Q: What surface does this nanobody cover on its target, the putative bacterial HTH-type transcriptional regulator YtcD?

The target sequence is: MTQQERSMFNCPVEATLSLIGGKYKPIILWHLIKEPLHYMELQRLIPGATPKMLSQQLRGLETSGMISREVIPEKPPRTIYSLTEFGTSIIPVLDVMCTWGTDYLNGLNVKTPCQKQERG

The starting nanobody is: QVQLQESGGGLVQTGGSLRLSCKASGRPIIRFVMAWSRQAPGKQREFVASIRPAGIITYYSGSVKGRFTVSRDNAKETVYLQMNDLKPEDSAVYYCAAGPPGGYGRSVEDYDYWGRGTQVTVSS

Backbone model:
Amino acid sequence: MTQQERSMFNCPVEATLSLIGGKYKPIILWHLIKEPLHYMELQRLIPGATPKMLSQQLRGLETSGMISREVIPEKPPRTIYSLTEFGTSIIPVLDVMCTWGTDYLNGLNVKTPCQKQERG
Amino acid sequence: QVQLQESGGGLVQTGGSLRLSCKASGRPIIRFVMAWSRQAPGKQREFVASIRPAGIITYYSGSVKGRFTVSRDNAKETVYLQMNDLKPEDSAVYYCAAGPPGGYGRSVEDYDYWGRGTQVTVSS
């Protein structure tokens, strides 16, 4: 990518989307906030993603430096994914997306498995 | 593994102000909803205030809303509680807490890590 190509983002939001845009990238990052997860844990948490789609999204996040992958030498070997320091820096954006989405869904009287309901 | 250390407690007269600090170590606080709770003698620990990772969204108990302000400095790994217009009923041990951002963070049960507390005493 040339210096000129790197400077052609028309909007800072476009730069953000270049890192976390995609069907499942923000969702993967969200689940990694609490702790590192191995591949099958992520697949269970995101059942709507095919294995091919999940692998593609994980590879994209790894290439962009948002997550790291570690191979654990077990039998069979396991991969563990973690937020990098760069990936950790986007947590405030993910948090605002979550709170906005929660408010939106509450307005539609819709509940998700990922959200605790507040009790009065 | 998060360690939380509160400071800034003390004795103050009714109508006075105090600022509590909570220094964190271990894991970056950007990963957590941070909160303050308090416990007076003979009472259960009660939620006071919380602040989400971005530092924009805050929640307060009804008894402190309008008088207390929670804030955070993620770069310094520190959370603050500014307490104004203090009343004798605010006297308690104040605790800093950290928990995952998956819920609203308005209940003491939402928090995994707790500090040792700092005493605040408000005299009449």

A: It covers a mostly helical surface. One part runs from target Trp30 to the loop residue Lys34. The other includes Thr88, the nonpolar pair Ile91 and Pro92, the acidic Asp95, and Thr99. Numbering is sequential along each chain and follows no antibody scheme. All structures and mutation effects here are computed, not measured.

Q: The first candidate is Ala54→Phe, in the binder's CDR2, where alanine rests against target Pro92. How does it change binding?

A: It sharply erodes predicted binding. The candidate has no reliable placement on the target, so its contacts are unknown. A plausible reading is that a phenyl ring cannot fit where a methyl group lies against the helix.

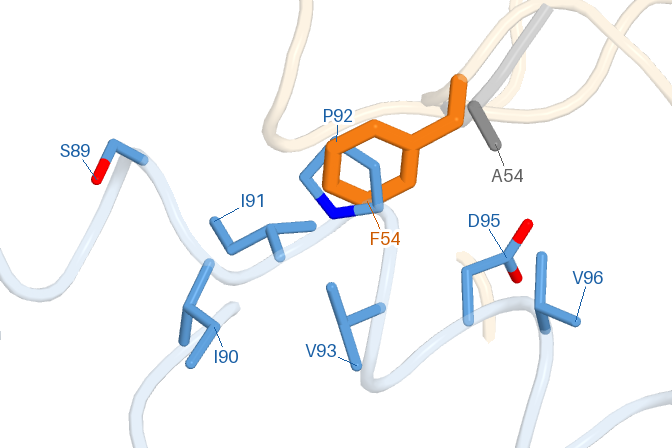
Ala54→Phe is overlaid on the parent's pose near target Pro92, Asp95 and Val96, with the old side chain gray, the new one orange and target residues blue. These views use one predicted model apiece and draw its polar contacts as dashes; the description keeps to bonds found in a majority of the models.

Q: Does Ala54→Val, at that same contact with target Pro92, make the association less stable?

A: Yes, the modelled association is less stable, though the loss is smaller than with phenylalanine. The binding arrangement is again uncertain. Valine branches right next to the backbone, and even that much added width may be too much here.

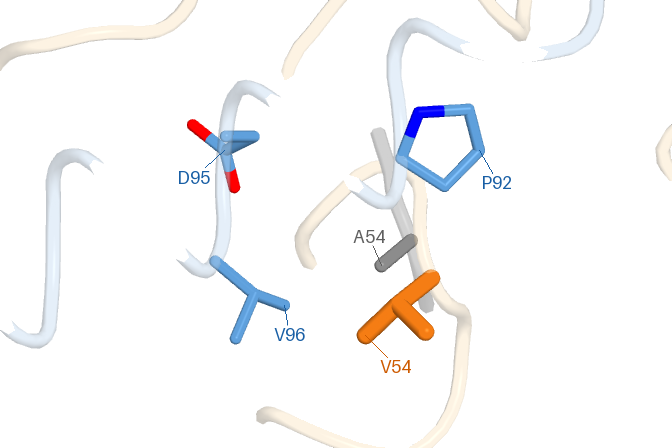
Ala54→Val is shown with target Pro92, Asp95 and Val96.

Q: Binder Arg52, also in CDR2, forms a salt bridge with target Asp95 and lies against Thr99. Which binds more tightly, the Arg52→Asn candidate or its parent, the best design so far?

A: The parent, still the starting design, is predicted to. No dependable structure emerges for the candidate. Asparagine is short and neutral, so the likely cost is the charge pairing with Asp95.

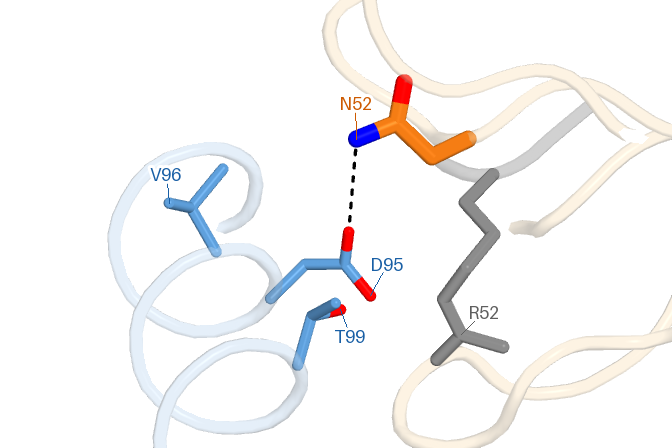
Arg52→Asn is shown with target Asp95, Val96 and Thr99.

Q: What does Ala54→Arg do to binding, replacing the alanine beside target Pro92?

A: It greatly weakens computed binding and leaves the nanobody's position unresolved. A positive charge might seem suited to the neighbourhood of Asp95, but arginine probably meets the same shortage of room as phenylalanine.

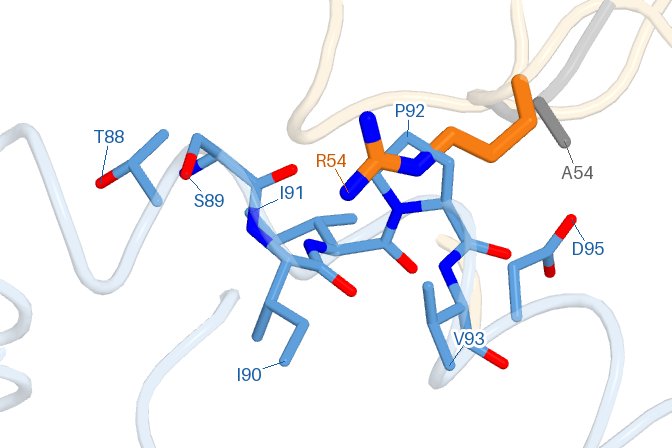
Ala54→Arg is overlaid on the parent's pose near target Thr88, Ile91, Pro92 and Asp95.

Q: Does Ala54→Ser, again facing target Pro92, destabilize the complex?

A: No, the predicted association becomes more stable, and this candidate becomes the parent. Ser54 keeps the contact with Pro92. Elsewhere, binder Ile57 gains contact with target Val96, while binder Tyr104 loses target Glu118. Serine is close to alanine in size, so it probably fits where the larger residues do not, while adding a polar group near Asp95.

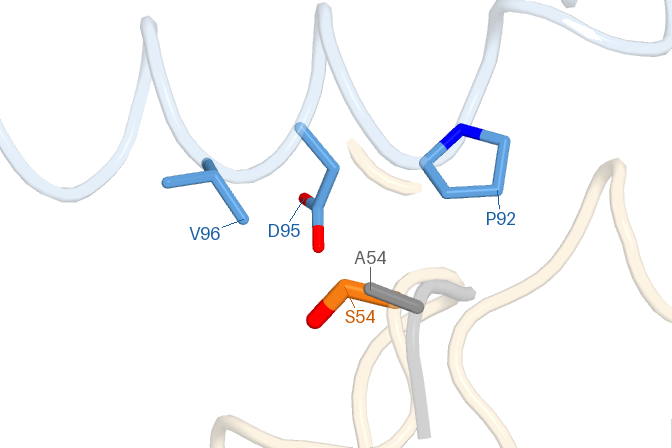
Ala54→Ser is shown with target Pro92, Asp95 and Val96.

Q: With Ser54 in place, the next mutation is Gly102→Phe in CDR3. The glycine only grazes target Trp30 and Glu118. Does the candidate or the parent bind more tightly?

A: The candidate does in the prediction, so Phe102 is carried forward. Its ring lies against target Trp30 and Lys34, although binder Arg52 loses its contact with Thr99. The gain probably comes from covering the tryptophan ring and the hydrocarbon part of the lysine, which glycine has no side chain to do.

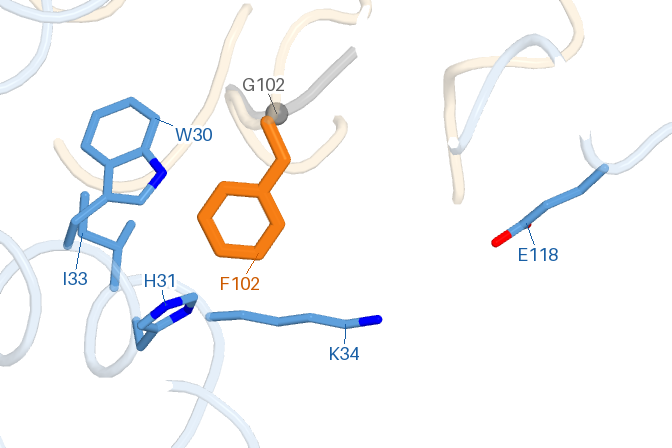
Gly102→Phe is shown with target Trp30, Ile33, Lys34 and Glu118.

Q: Next door, binder Pro101 sits against target Trp30 and Ile33. How does Pro101→Gly affect binding?

A: Predicted binding falls steeply. Gly101 only brushes Trp30 and no longer reaches Ile33. Binder Arg52 regains Thr99, but a backbone hydrogen bond between binder Ser54 and target Asp95 disappears. Proline likely supplies both a nonpolar surface and a stiffer loop, and glycine gives up both.

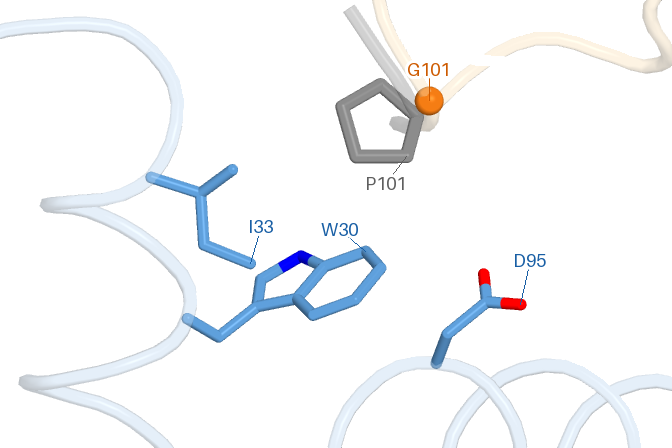
Pro101→Gly is shown with target Trp30, Ile33 and Asp95.

Q: In CDR1, binder Ile30 starts out against target Ile91 and Pro92. Does Ile30→Asn make the association less stable?

A: Yes, it is computed to be far less stable, with no trustworthy pose from which to read contacts. Asparagine is similar in size but polar, and burying its amide against these nonpolar residues would probably cost hydrogen bonds to water without replacing them.

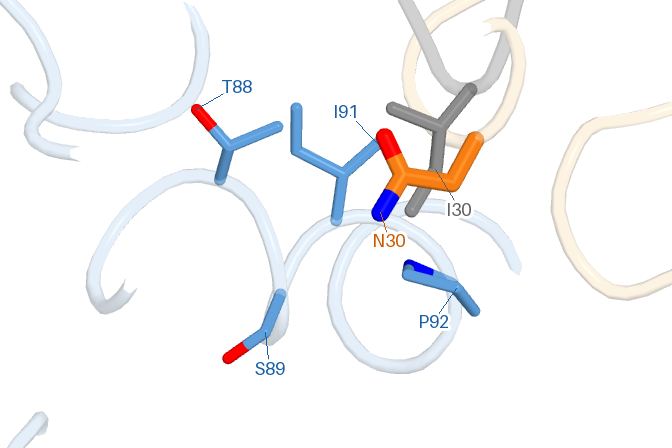
Ile30→Asn is shown with target Thr88, Ser89, Ile91 and Pro92.

Q: In the current parent, Tyr104 of CDR3 makes only glancing contact with target Gln115. Which holds the target more tightly, Tyr104→His or the parent?

A: Neither; they look equivalent in the prediction, and tyrosine stays. His104 just skims target Glu118, and a hydrogen bond appears between binder Ser54 and target Asp95 without a clear benefit. Position 104 seems to lie at the rim, where either ring is tolerated.

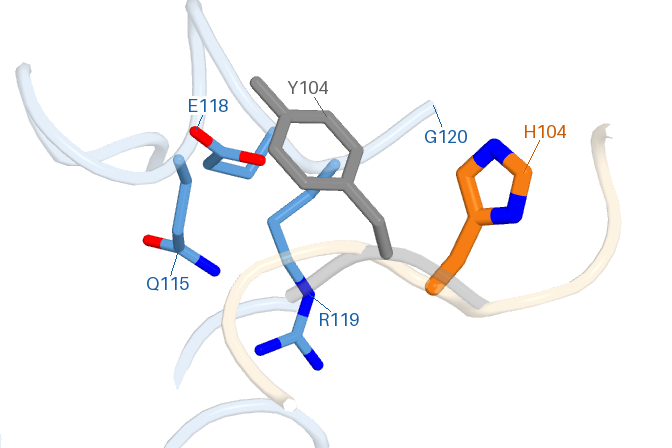
Tyr104→His is shown with target Gln115, Glu118, Arg119 and Gly120.

Q: Binder Arg31, in CDR1, donates a hydrogen bond to the backbone of target Ile33. What is the effect of Arg31→Leu?

A: It erodes modelled binding. Leucine nestles against target Ile33 and Thr88, but its side chain cannot form that bond. CDR2 also loosens: Pro53 loses target Ile91, and Ser54 loses both Pro92 and the backbone hydrogen bond with Asp95. Arginine may therefore help seat the neighbouring loop as well as its own.

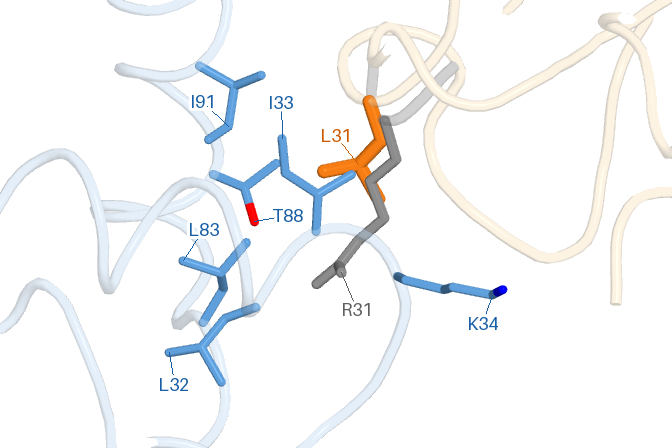
Arg31→Leu is shown with target Leu32, Ile33, Leu83, Thr88 and Ile91.

Q: Does Arg31→Ser, replacing that same partner of the Ile33 backbone, destabilize the association?

A: Yes, and the predicted loss is large. Serine scarcely reaches target Ile33 and Ile91. Together with leucine, this suggests that both reach and hydrogen bonding matter: leucine retains some packing, whereas serine is too short to offer much of either.

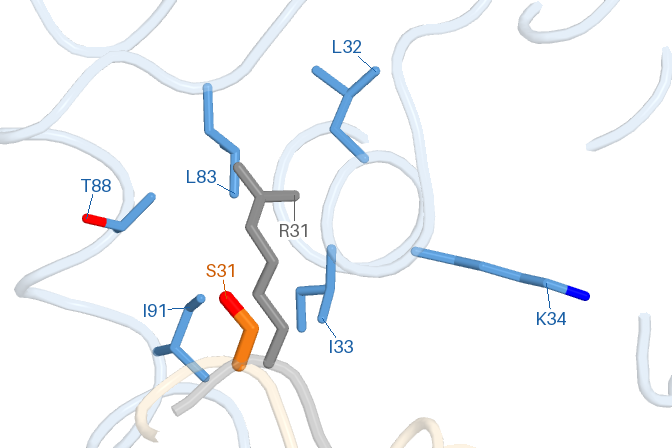
Arg31→Ser is shown with target Leu32, Ile33, Leu83, Thr88 and Ile91.

Q: Arg52→Leu replaces the binder's salt bridge partner for target Asp95. Which binds more tightly, this candidate or the parent?

A: The parent, by a wide predicted margin. The candidate cannot be placed with any certainty. Like asparagine, leucine removes the positive charge, and it may fare worse because it also puts a purely nonpolar group beside the carboxylate.

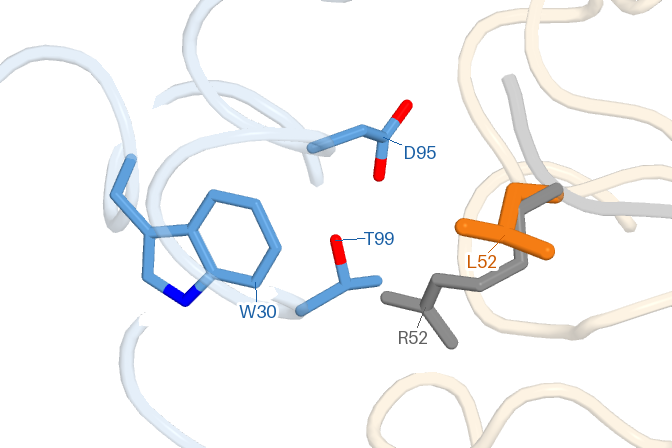
Arg52→Leu is shown with target Trp30, Asp95 and Thr99.

Q: Binder Phe102 lies against target Trp30 and Lys34. How does Phe102→Tyr change binding?

A: It leaves expected binding about as it is, so phenylalanine stays. Tyrosine keeps those contacts and adds hydrogen bonds to the backbone of target Trp30, His31 and Lys34. These may merely replace bonds to water, leaving the shared aromatic ring to do the work.

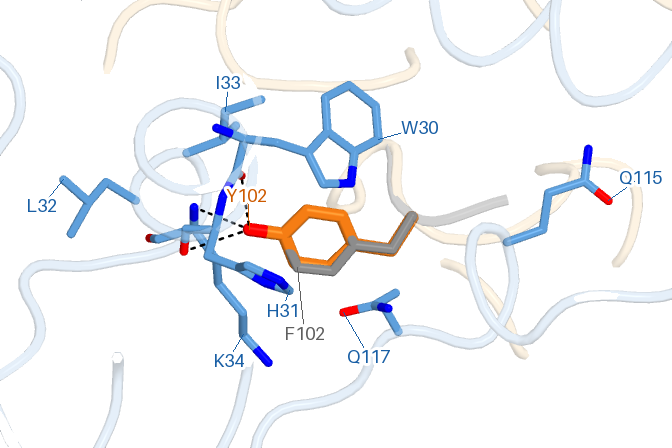
Phe102→Tyr is shown with target Trp30, His31, Ile33 and Lys34.

Q: Binder Pro100, in CDR3, has no consistent contact with the target. Does Pro100→Tyr make the association less stable?

A: No, the computed association becomes more stable, and Tyr100 joins Ser54 and Phe102 in the parent. The new ring settles against target Ile33 and Lys34. That added packing apparently outweighs the loss of the backbone hydrogen bond between binder Ser54 and target Asp95.

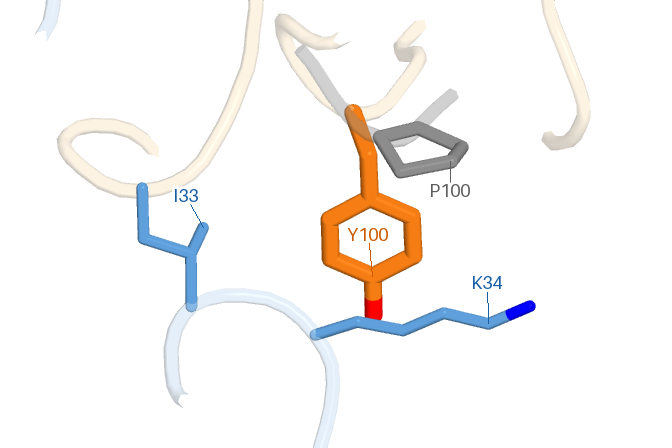
Pro100→Tyr is shown with target Ile33 and Lys34.

Q: Binder Pro53, in CDR2, touches target Ile91, Pro92 and Asp95. Between Pro53→Leu and the parent, which binds more tightly?

A: The parent is predicted to. Leucine keeps Ile91 and Asp95 but loses Pro92, and binder Arg31 loses its contact with Ile91. The compact proline ring probably fits this helix more closely and may also hold CDR2 in shape.

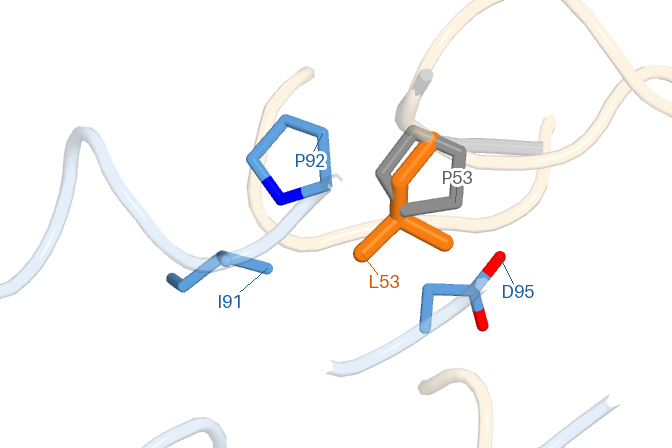
Pro53→Leu is shown with target Ile91, Pro92 and Asp95.

Q: Binder Phe102 now meets target Trp30, Ile33 and Lys34. What does Phe102→Ile do to binding?

A: It weakens predicted binding. Isoleucine retains only Trp30. Binder Ser54 also loses target Pro92, and binder Tyr104 loses the contact with Thr102 and the hydrogen bond to Asn106 that it has in this parent. Since tyrosine can stand in for phenylalanine, a broad, flat ring seems to matter more than hydrophobicity alone.

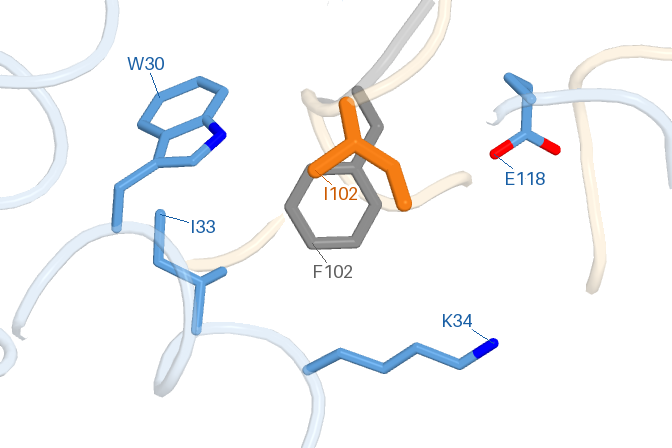
Phe102→Ile is shown with target Trp30, Ile33, Lys34 and Glu118.

Q: Which design comes out best overall?

A: It is Ala54→Ser + Pro100→Tyr + Gly102→Phe. Its interface is modelled with confidence, and it is predicted to bind far better than the starting nanobody.

Its sequence is: QVQLQESGGGLVQTGGSLRLSCKASGRPIIRFVMAWSRQAPGKQREFVASIRPSGIITYYSGSVKGRFTVSRDNAKETVYLQMNDLKPEDSAVYYCAAGYPFGYGRSVEDYDYWGRGTQVTVSS

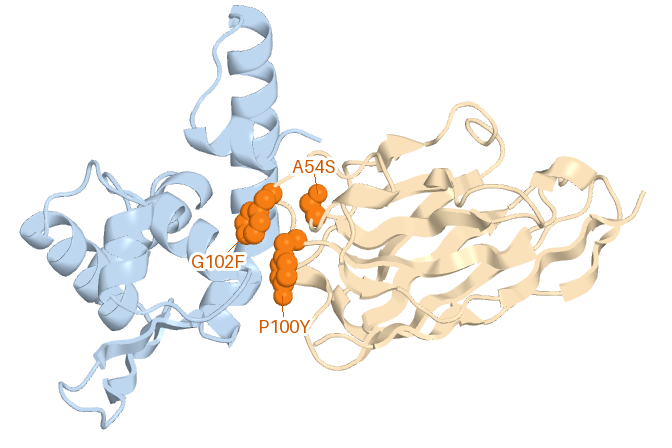
The whole complex is shown with the target pale blue, the binder pale orange, and binder Ser54, Tyr100 and Phe102 as orange spheres.

Q: What does this target want from a binder?

A: Over target Trp30, Ile33 and Lys34, the predictions favor a run of rings in CDR3: tyrosine at 100, proline at 101, and phenylalanine or tyrosine at 102. Binder Arg31 adds a long reach to the Ile33 backbone and Thr88. Binder Arg27 bonds to the Lys34 backbone, though no candidate tests its importance.

Along the helix carrying target Ile91, Pro92 and Asp95, they favor nonpolar Ile30, compact Pro53, positively charged Arg52 opposite the aspartate, and a small residue at 54, with serine ahead of alanine. Binder position 104 accepts tyrosine or histidine.

They disfavor bulk or branching at 54, a polar amide at 30, shorter neutral replacements for Arg31 or Arg52, leucine at 53, glycine at 101 and loss of the aromatic ring at 102.